# Tuning a minibinder against a fungal GST-domain protein

The target is a GST N-terminal domain-containing protein from the mushroom order Agaricales, and the sequence shown may be just one domain of it.

Target sequence: MTQVIDFYDIPCKNEGVYWNPNTMKTRYTLNYKGLAFRTIWVEYPDIEATCRKLGVLPTSTKPDGSPLYTFPVIHDPNTGVSISESLHIAEYLDKTYPDTPRVIAPGTRALQAAFIDTLMSSKVTTLFQFLMPKAAYSFNKRSEDYFTRTRQEFFGVSIEDMYPRGEKVEEAFKKVEADFGVINGWLKEESEFIMGDKVSFADFALGGVLKVSKTLFGEDSLEWKRIAEWHNGRWGRFAKSLEKYEQIA

Starting binder, 93 residues: GVLERAKRYILKMIALGREALSPEDAAEFKAELLKIYKEVEESEEETDDEDERKKIAARIYRKLMKLAQKFSKKNGNYTVPILFYMLMQNVGS

A model of the two together, with the target as the first chain:
């Protein structure tokens, strides 16, 4: 297997900036496994057409009943496989490249999926009130216009109106800290990673959340500095430990 | 399937609504979501056809979206529609 894997991601307006917590799960996986890949940058309005051309399955259904296509997606020219959905991609890569470090150890799939579900459905929603508007303005103009329009239609309010204001800013940020505190409480003080001493796919999901926070608030921001120092500095150390797996190829 | 997934989304939205909304609005939100949950159960009993179930799911998602929008505006808290957005985008997978 000698050909590079095509990894589809969404570009930002600033060169070298990327943060999407969904596509980061696959970027971390590819880097961790040492697989040769290249990033193919696709603007938001072109995602569906790209997915349809590749023949990947939709990941969900839109409210109008039509299929929803999302990134991450890979195309592996070594096998001819195109595949979407970050967990399915990780499983495919573990199976297809058995000489690389596994990201889903045997017997752990259900536990890792359950952790990720809990993380994304109950621990990050307050954080994403801050991040959704910042995400919109991180894209190139074509994707910004598309993202803003479609998400305003979905939410029924402007993206700017979702951002906490006044006294709600600090109240919401304290809720974010409490939510990360619950995750911290699940881990032993000495444990570096969710599965213990070895990184796994669940860590890449949490890493993606920290990556989007660091990138969109800004590495020098008060917000990121606070997050990084919470719970005896756990989140700063965790984010730092994954930086070596963040290459764009 | 798609209708079982819709029921799971409803339960997650009820749980988050208790944190995100005033006690009075959380109770009303839950009551409305349980009506939709019952509609899903009735639909499961009425058809096994997957294409028909996808159409039902889409109608259900539209109802969930509108309900989340309504209560979020009333409370100035958008965590429930963000949850629903993330679930629809398959963000946690």
């Amino acid at each position: 297997m000698t050909q590079v894997i095509d990894f589809y991601d969404i570009p930002c307006k600033n060169e070298g900036v990327y943060w999407n917590p969904n596509t980061m799960k696959t970027r971390y996986t590819l880097n961790y496994k040492g697989l040769a890949f290249r990033t193919i940058w696709v603007e938001y309005p072109d995602i569906e057409a790209t997915c349809r051309k590749l023949g990947v399955l939709p990941t969900s259904t839109k409210p109008d009943g039509s299929p929803l296509y999302t990134f991450p997606v890979i195309h592996d020219p070594n096998t001819g496989v195109s595949i979407s959905e970050s967990l399915h991609i990780a499983e495919y890569l573990d199976k297809t490249y058995p000489d690389t470090p596994r990201v889903i150890a045997p017997g752990t799939r259900a536990l890792q999926a359950a952790f990720i579900d809990t993380l994304m459905s109950s621990k990050v929603t307050t954080l994403f009130q801050f991040l959704m508007p910042k995400a919109a303005y991180s894209f190139n103009k074509r994707s910004e216009d598309y993202f803003t329009r479609t998400r305003q239609e979905f939410f029924g309010v402007s993206i700017e109106d979702m951002y906490p204001r006044g006294e709600k800013v600090e109240e919401a940020f304290k809720k974010v800290e409490a939510d990360f505190g619950v995750i911290n409480g699940w881990l032993k003080e000495e444990s570096e990673f969710i599965m213990g001493d070895k990184v796994s796919f669940a860590d890449f999901a949490l890493g993606g959340v920290l990556k989007v926070s660091k990138t969109l608030f800004g590495e020098d921001s008060l917000e990121w500095k606070r997050i990084a120092e919470w719970h005896n500095g756990r989140w700063g150390r965790f984010a730092k430990s994954l930086e070596k797996y963040e290459q764009i190829a | 399937g798609v209708l079982e997934r819709a029921k799971r989304y409803i339960l997650k939205m009820i749980a988050l609504g208790r944190e995100a909304l005033s006690p009075e609005d959380a109770a009303e939100f839950k009551a409305e979501l349980l009506k939709i949950y019952k509609e899903v159960e009735e639909s499961e009993e009425e058809t096994d056809d997957e294409d028909e179930r996808k159409k039902i799911a889409a109608r259900i998602y539209r109802k969930l979206m509108k309900l989340a929008q309504k209560f979020s505006k009333k409370n100035g808290n958008y965590t429930v529609p963000i949850l629903f957005y993330m679930l629809m985008q398959n963000v946690g997978s």

The site on the target is a largely helical, hydrophobic surface around Met120, Phe128, Phe154 and Phe155, with polar residues such as Asp117 and Gln129 and a loop bearing Pro63. The starting binder meets it mainly through its fourth helix.

All structures and binding effects here are computed predictions; none is measured. Each step adds mutations to the template, the best design so far, and is judged against it.

## Step 1: L16M + N75W

Does L16M + N75W hurt binding?

Result: Yes, it hurts predicted binding, and the template stays. In the binder's first helix, Met16 rests against target Thr125 as leucine does. In its third, Trp75 only grazes target Lys168, like asparagine. These contacts do not explain the decline.

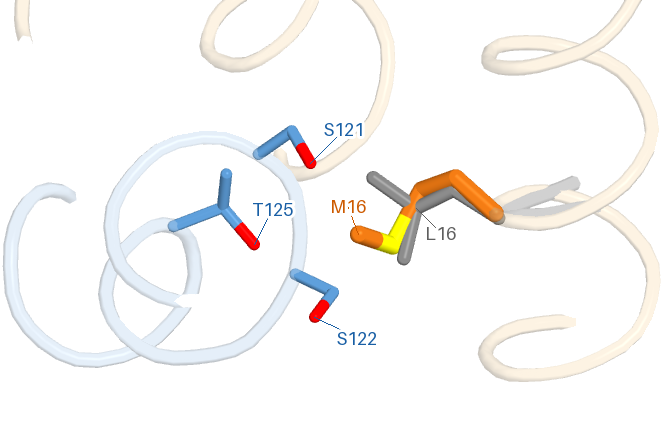
L16M near target Ser121, Ser122 and Thr125, with the old side chain gray, the new one orange and target residues blue. Here and below, any dashes link polar atoms that lie close in one sampled model; only those that persist from model to model count as bonds in the text.

## Step 2: T79L + M88Y

What does T79L + M88Y mean for binding?

Result: Greatly reduced predicted binding, so neither is kept. In the binder's fourth helix, Leu79 keeps target Thr126 but loses Thr125 and Gln129. Binder Tyr88 reaches target Leu68 but gives up a backbone hydrogen bond to Ser60. The larger side chains may seat the helix less well.

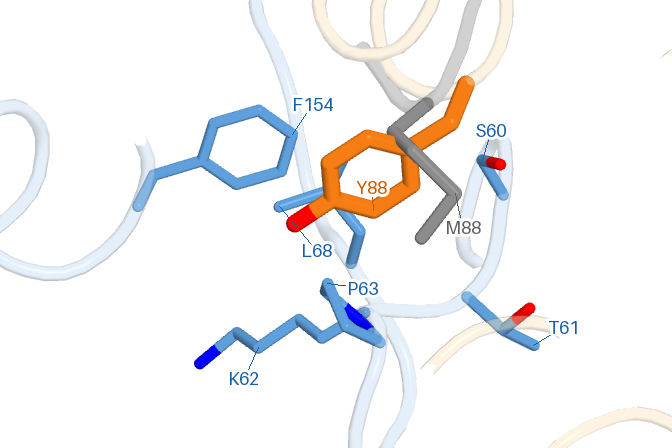
M88Y beside target Ser60, Lys62, Pro63, Leu68 and Phe154.

## Step 3: P81K + Y85W

If we introduce P81K + Y85W, should the binder improve?

Result: No, expect a large decline; the template stands. There, binder Pro81 touches target Phe155, while binder Tyr85 nestles among target Met132, Phe154 and Phe155 and hydrogen-bonds to Arg151. The variant cannot be placed reliably, so a poor fit of charge or bulk is only an inference.

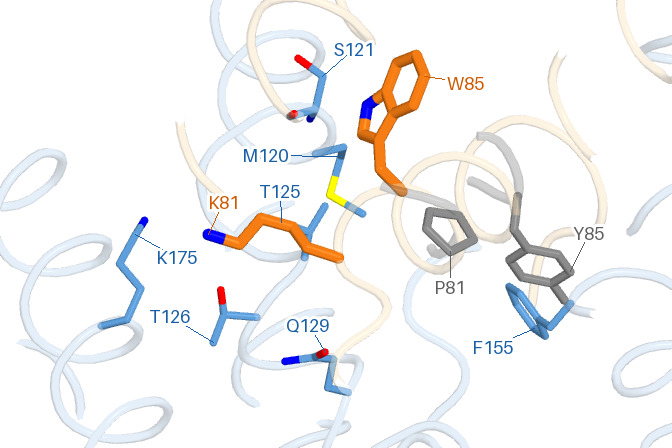
P81K + Y85W overlaid on the template's pose, with target residues including Thr125, Gln129 and Phe155.

## Step 4: K12R + R62M

Does K12R + R62M hurt binding?

Result: No, it is predicted to help, and the variant becomes the template. In the binder's first helix, Arg12 keeps lysine's salt bridge to target Asp117 and hydrogen bond to Ser121. In the third, Met62 settles against target Pro63, which arginine only brushes.

Binder Tyr61 also gains that proline, and binder Gln69 bonds to the backbone of target Glu153, although binder Leu16 and Met86 lose some packing. A nonpolar neighbour plausibly suits proline's ring, but neither mutation is tested alone.

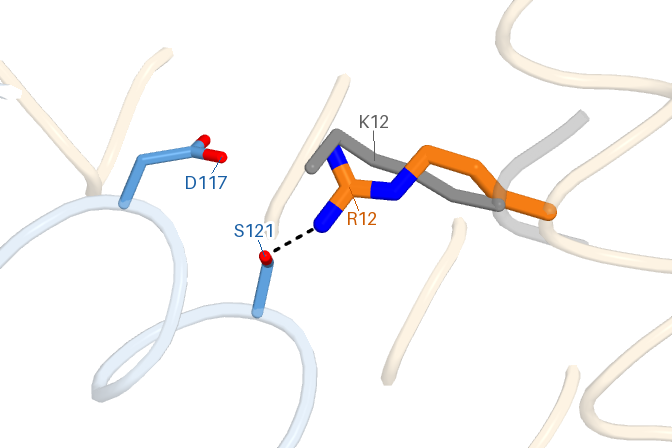
K12R with target Asp117 and Ser121.

## Step 5: T79N + V91L

What is the binding consequence of T79N + V91L?

Result: Essentially unaltered predicted binding, and the template stays. Binder Asn79 trades some of threonine's packing for hydrogen bonds to target Thr125, Thr126 and Gln129. In the binder's tail, Leu91 adds target Asp117 and Ser121 to valine's Met120 contact but loses a backbone bond to Lys25. Gains and losses may cancel.

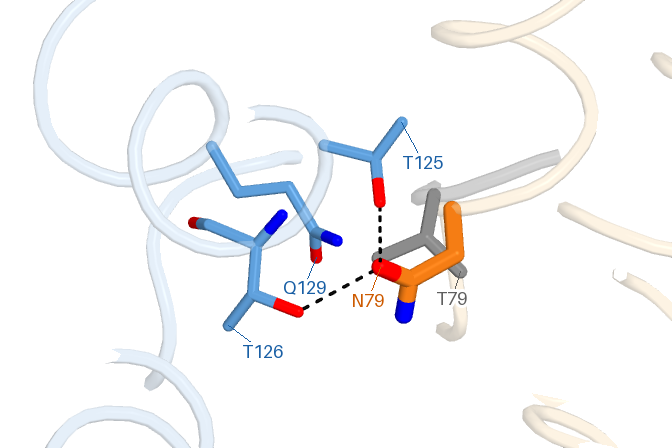
T79N with target Thr125, Thr126 and Gln129.

## Step 6: Y61M + G92S

Should we expect Y61M + G92S to improve the binder?

Result: No, expect a steep decline; both are dropped. Binder Met61 still meets target Pro63. In the tail, Gly92 skims target Ile116, Asp117 and their neighbours, whereas serine finds no lasting contact, and binder Ser93 loses a backbone bond to target Ser86. The tail may need glycine's flexibility.

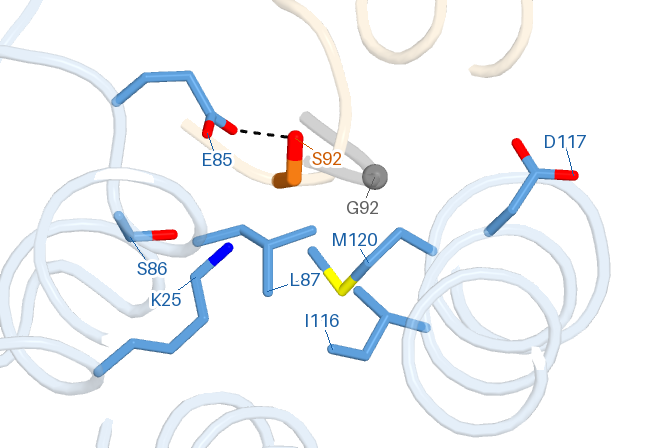
G92S near target Lys25, Ser86, Ile116 and Asp117.

## Step 7: Y78P + G92H

Does Y78P + G92H hurt binding?

Result: Yes, predicted binding suffers badly, so the template holds. Binder Tyr78 lies against target Val157 and Met162, with a backbone bond to Gln129; proline keeps none of this. Binder His92 merely grazes target Thr61, and the binder shifts. Removing the aromatic ring may unseat the start of the fourth helix.

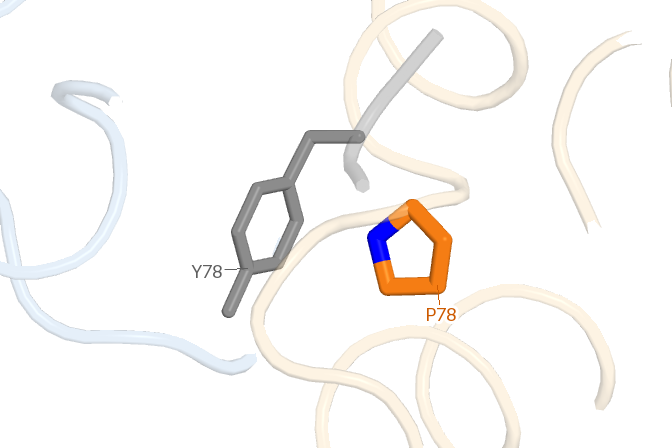
Y78P with the old binder overlaid on the new pose and no target residue near enough to draw.

## Step 8: P81A + L87F

How does P81A + L87F affect binding?

Result: Reduced predicted binding, and neither is retained. In the binder's fourth helix, Ala81 still touches target Phe155, while Phe87 swaps leucine's glancing contact with target Ser121 for one with Ser60. Binder Val91 loses its backbone bond to target Lys25, but packing grows elsewhere, leaving the cause unclear.

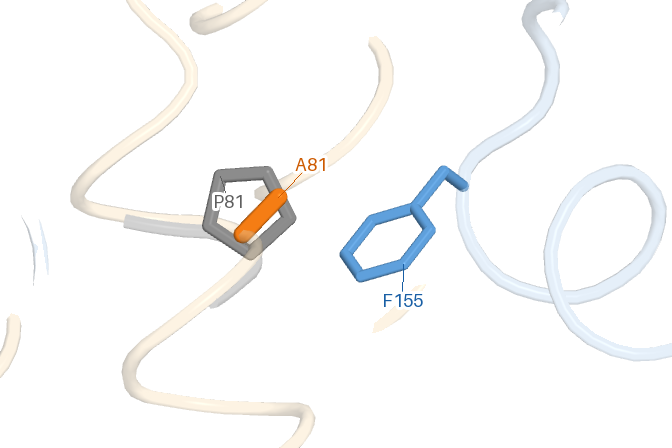
P81A beside target Phe155.

## Step 9: M86F + V91L

If we introduce M86F + V91L, should the binder improve?

Result: Yes, improvement is expected, and both join the template. Binder Met86 contacts only target Phe128, whereas Phe86 also reaches Met120, Val124 and Thr125. Binder Leu91 keeps target Met120 and adds Asp117, losing the backbone bond to Lys25.

A broad, rigid ring plausibly fills this hydrophobic patch better. V91L also appears in the neutral step 5, which points toward Phe86 without isolating it.

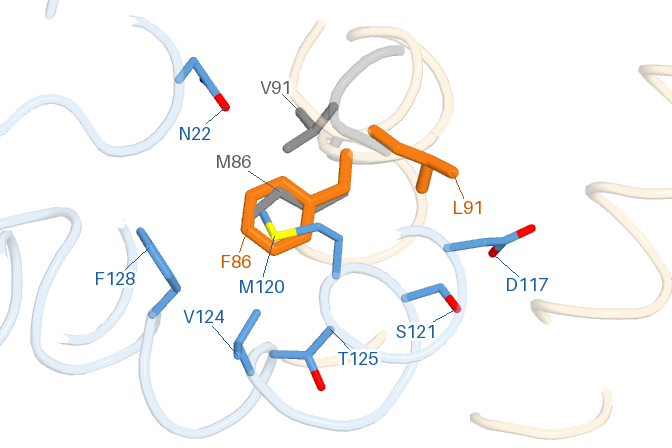
M86F + V91L with target Asp117, Met120, Val124, Thr125 and Phe128.

## Step 10: T79N + G92H

Does T79N + G92H hurt binding?

Result: Yes, predicted binding falls sharply; the template stays. Binder Asn79 again exchanges packing for hydrogen bonds. The backbone of binder Gly92 now bonds to target Asn22, and histidine loses that link with no stable replacement. The new polar contacts apparently fail to compensate.

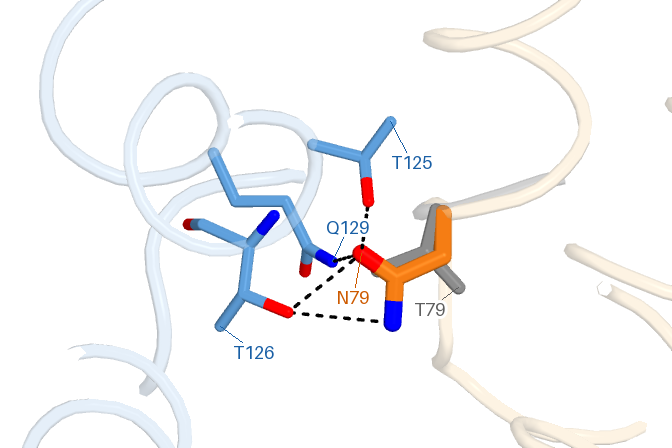
T79N beside target Thr125, Thr126 and Gln129.

## Step 11: Y61N + T79N

What does Y61N + T79N do to binding?

Result: Much reduced predicted binding, so both are discarded. Binder Asn61 still touches target Pro63, though a small amide probably covers it less well than a ring. Binder Asn79 bonds to target Thr126 but loses Gln129, and binder Arg12, Gly76 and Tyr78 lose hydrogen bonds to the target.

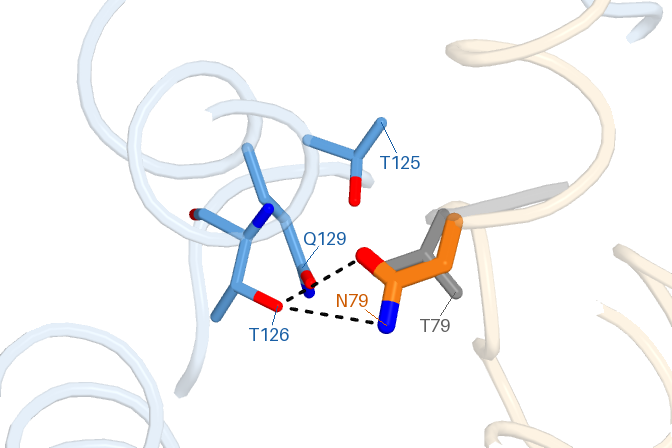
T79N near target Thr125, Thr126 and Gln129.

## Step 12: Y78P + G92H

Should Y78P + G92H improve the current template?

Result: No, expect a large decline, leaving the template unchanged. Binder Pro78 touches target Gln129 but loses the backbone bond to it and tyrosine's reach to Val157 and Met162. Binder His92 leans on target Ile116 and Asp117 instead of bonding to Asn22. Proline again seems a poor substitute for the aromatic ring.

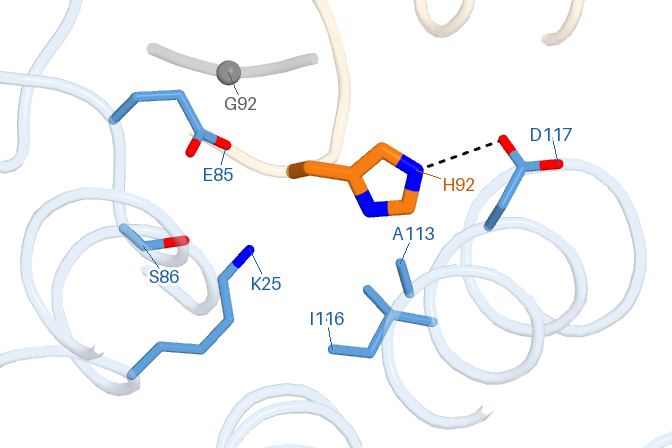
G92H near target Ala113, Ile116 and Asp117, with the old binder overlaid on the new pose.

## Step 13: Q69R + G92H

Does Q69R + G92H hurt binding?

Result: Yes, it hurts modelled binding and is set aside. In the binder's third helix, Arg69 preserves glutamine's bonds to the backbone of target Glu153 and Phe154. Binder His92 loses target Asn22 but gains backbone bonds to Lys25 and Ser86 and packing around Ile116. Hydrogen bonds lost at binder Arg12 and Gly76 may help outweigh those gains.

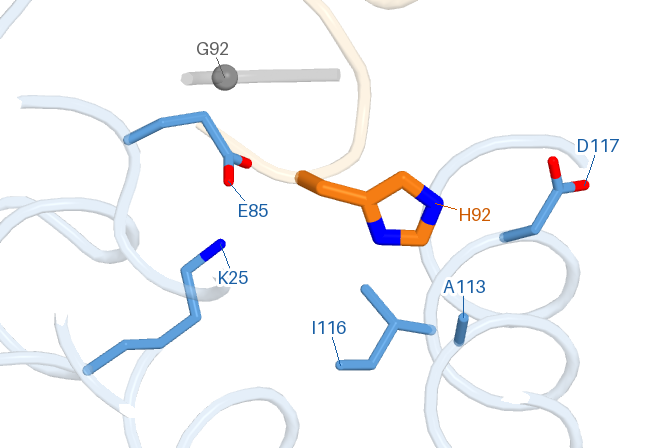
G92H near target Lys25, Ile116 and Asp117, with the old binder superimposed on the new pose.

## Step 14: R12K + T79N

What is the binding consequence of R12K + T79N?

Result: Strongly reduced predicted binding; the template stands. Binder Lys12 keeps the salt bridge to target Asp117 but not the bond to Ser121. Binder Asn79 bonds to target Thr125 and Thr126 but loses Gln129. Either mutation could be responsible.

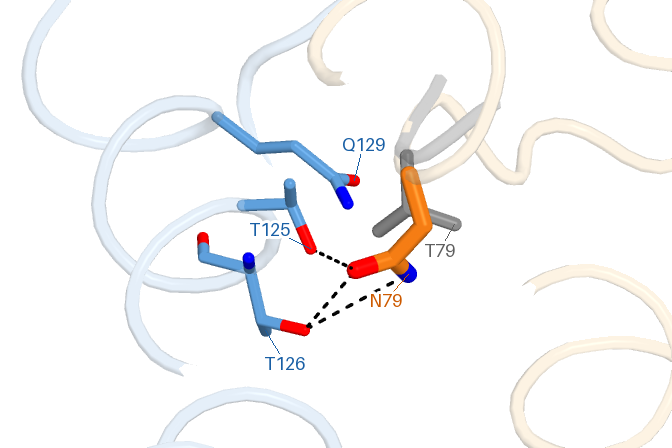
T79N alongside target Thr125, Thr126 and Gln129.

## Step 15: M65W + F84M

If we introduce M65W + F84M, should the binder improve?

Result: No, expect a decline, so neither is kept. In the binder's third helix, Trp65 touches target Pro63 and Phe154 as methionine does. In the fourth, Met84 scarcely reaches target Phe154, where phenylalanine sits closely, and binder Tyr61 leaves target Pro63. Lost aromatic packing may be the cost.

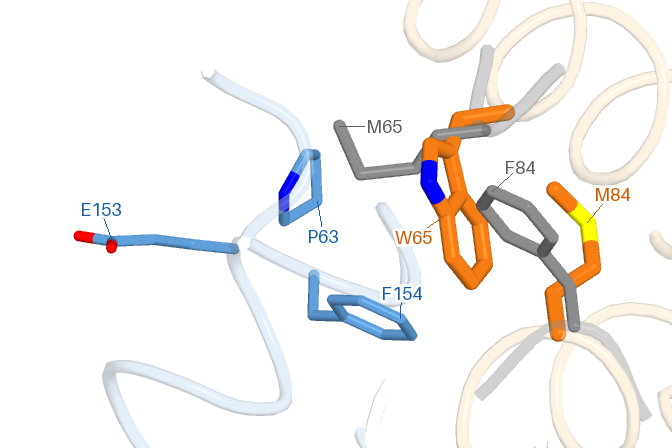
M65W + F84M with target Pro63, Glu153 and Phe154.

## What does this target want from a binder?

The best design carries K12R + R62M + M86F + V91L. It is predicted to bind better than the start, with a confidently modelled interface.

Final binder: GVLERAKRYILRMIALGREALSPEDAAEFKAELLKIYKEVEESEEETDDEDERKKIAARIYMKLMKLAQKFSKKNGNYTVPILFYFLMQNLGS

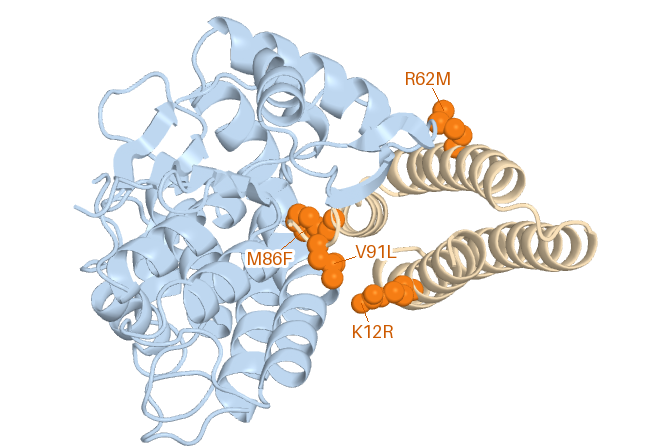
The final complex, with the target pale blue, the binder pale orange and mutated side chains as orange spheres.

The predictions favor a nonpolar, aromatic face on the binder's fourth helix. Ile82 and Phe86 cover the area around target Phe128, while binder Pro81, Phe84 and Tyr85 gather around target Phe154 and Phe155. Binder Tyr78 and Thr79 hold one end of that helix and Met88 the other. Around this core, the favored design sets binder Tyr61, Met62 and Met65 against target Pro63, binder Arg12 opposite acidic target Asp117, and Leu91 and flexible Gly92 in its tail.

Because mutations come in pairs, the cautions are tentative. On the binder, the predictions disfavor proline at 78, lysine at 81 together with tryptophan at 85, and replacing Tyr61, Phe84 or Gly92. No variant bearing Asn79 improves predicted binding, so extra hydrogen bonds there appear to be no reason to give up threonine's packing.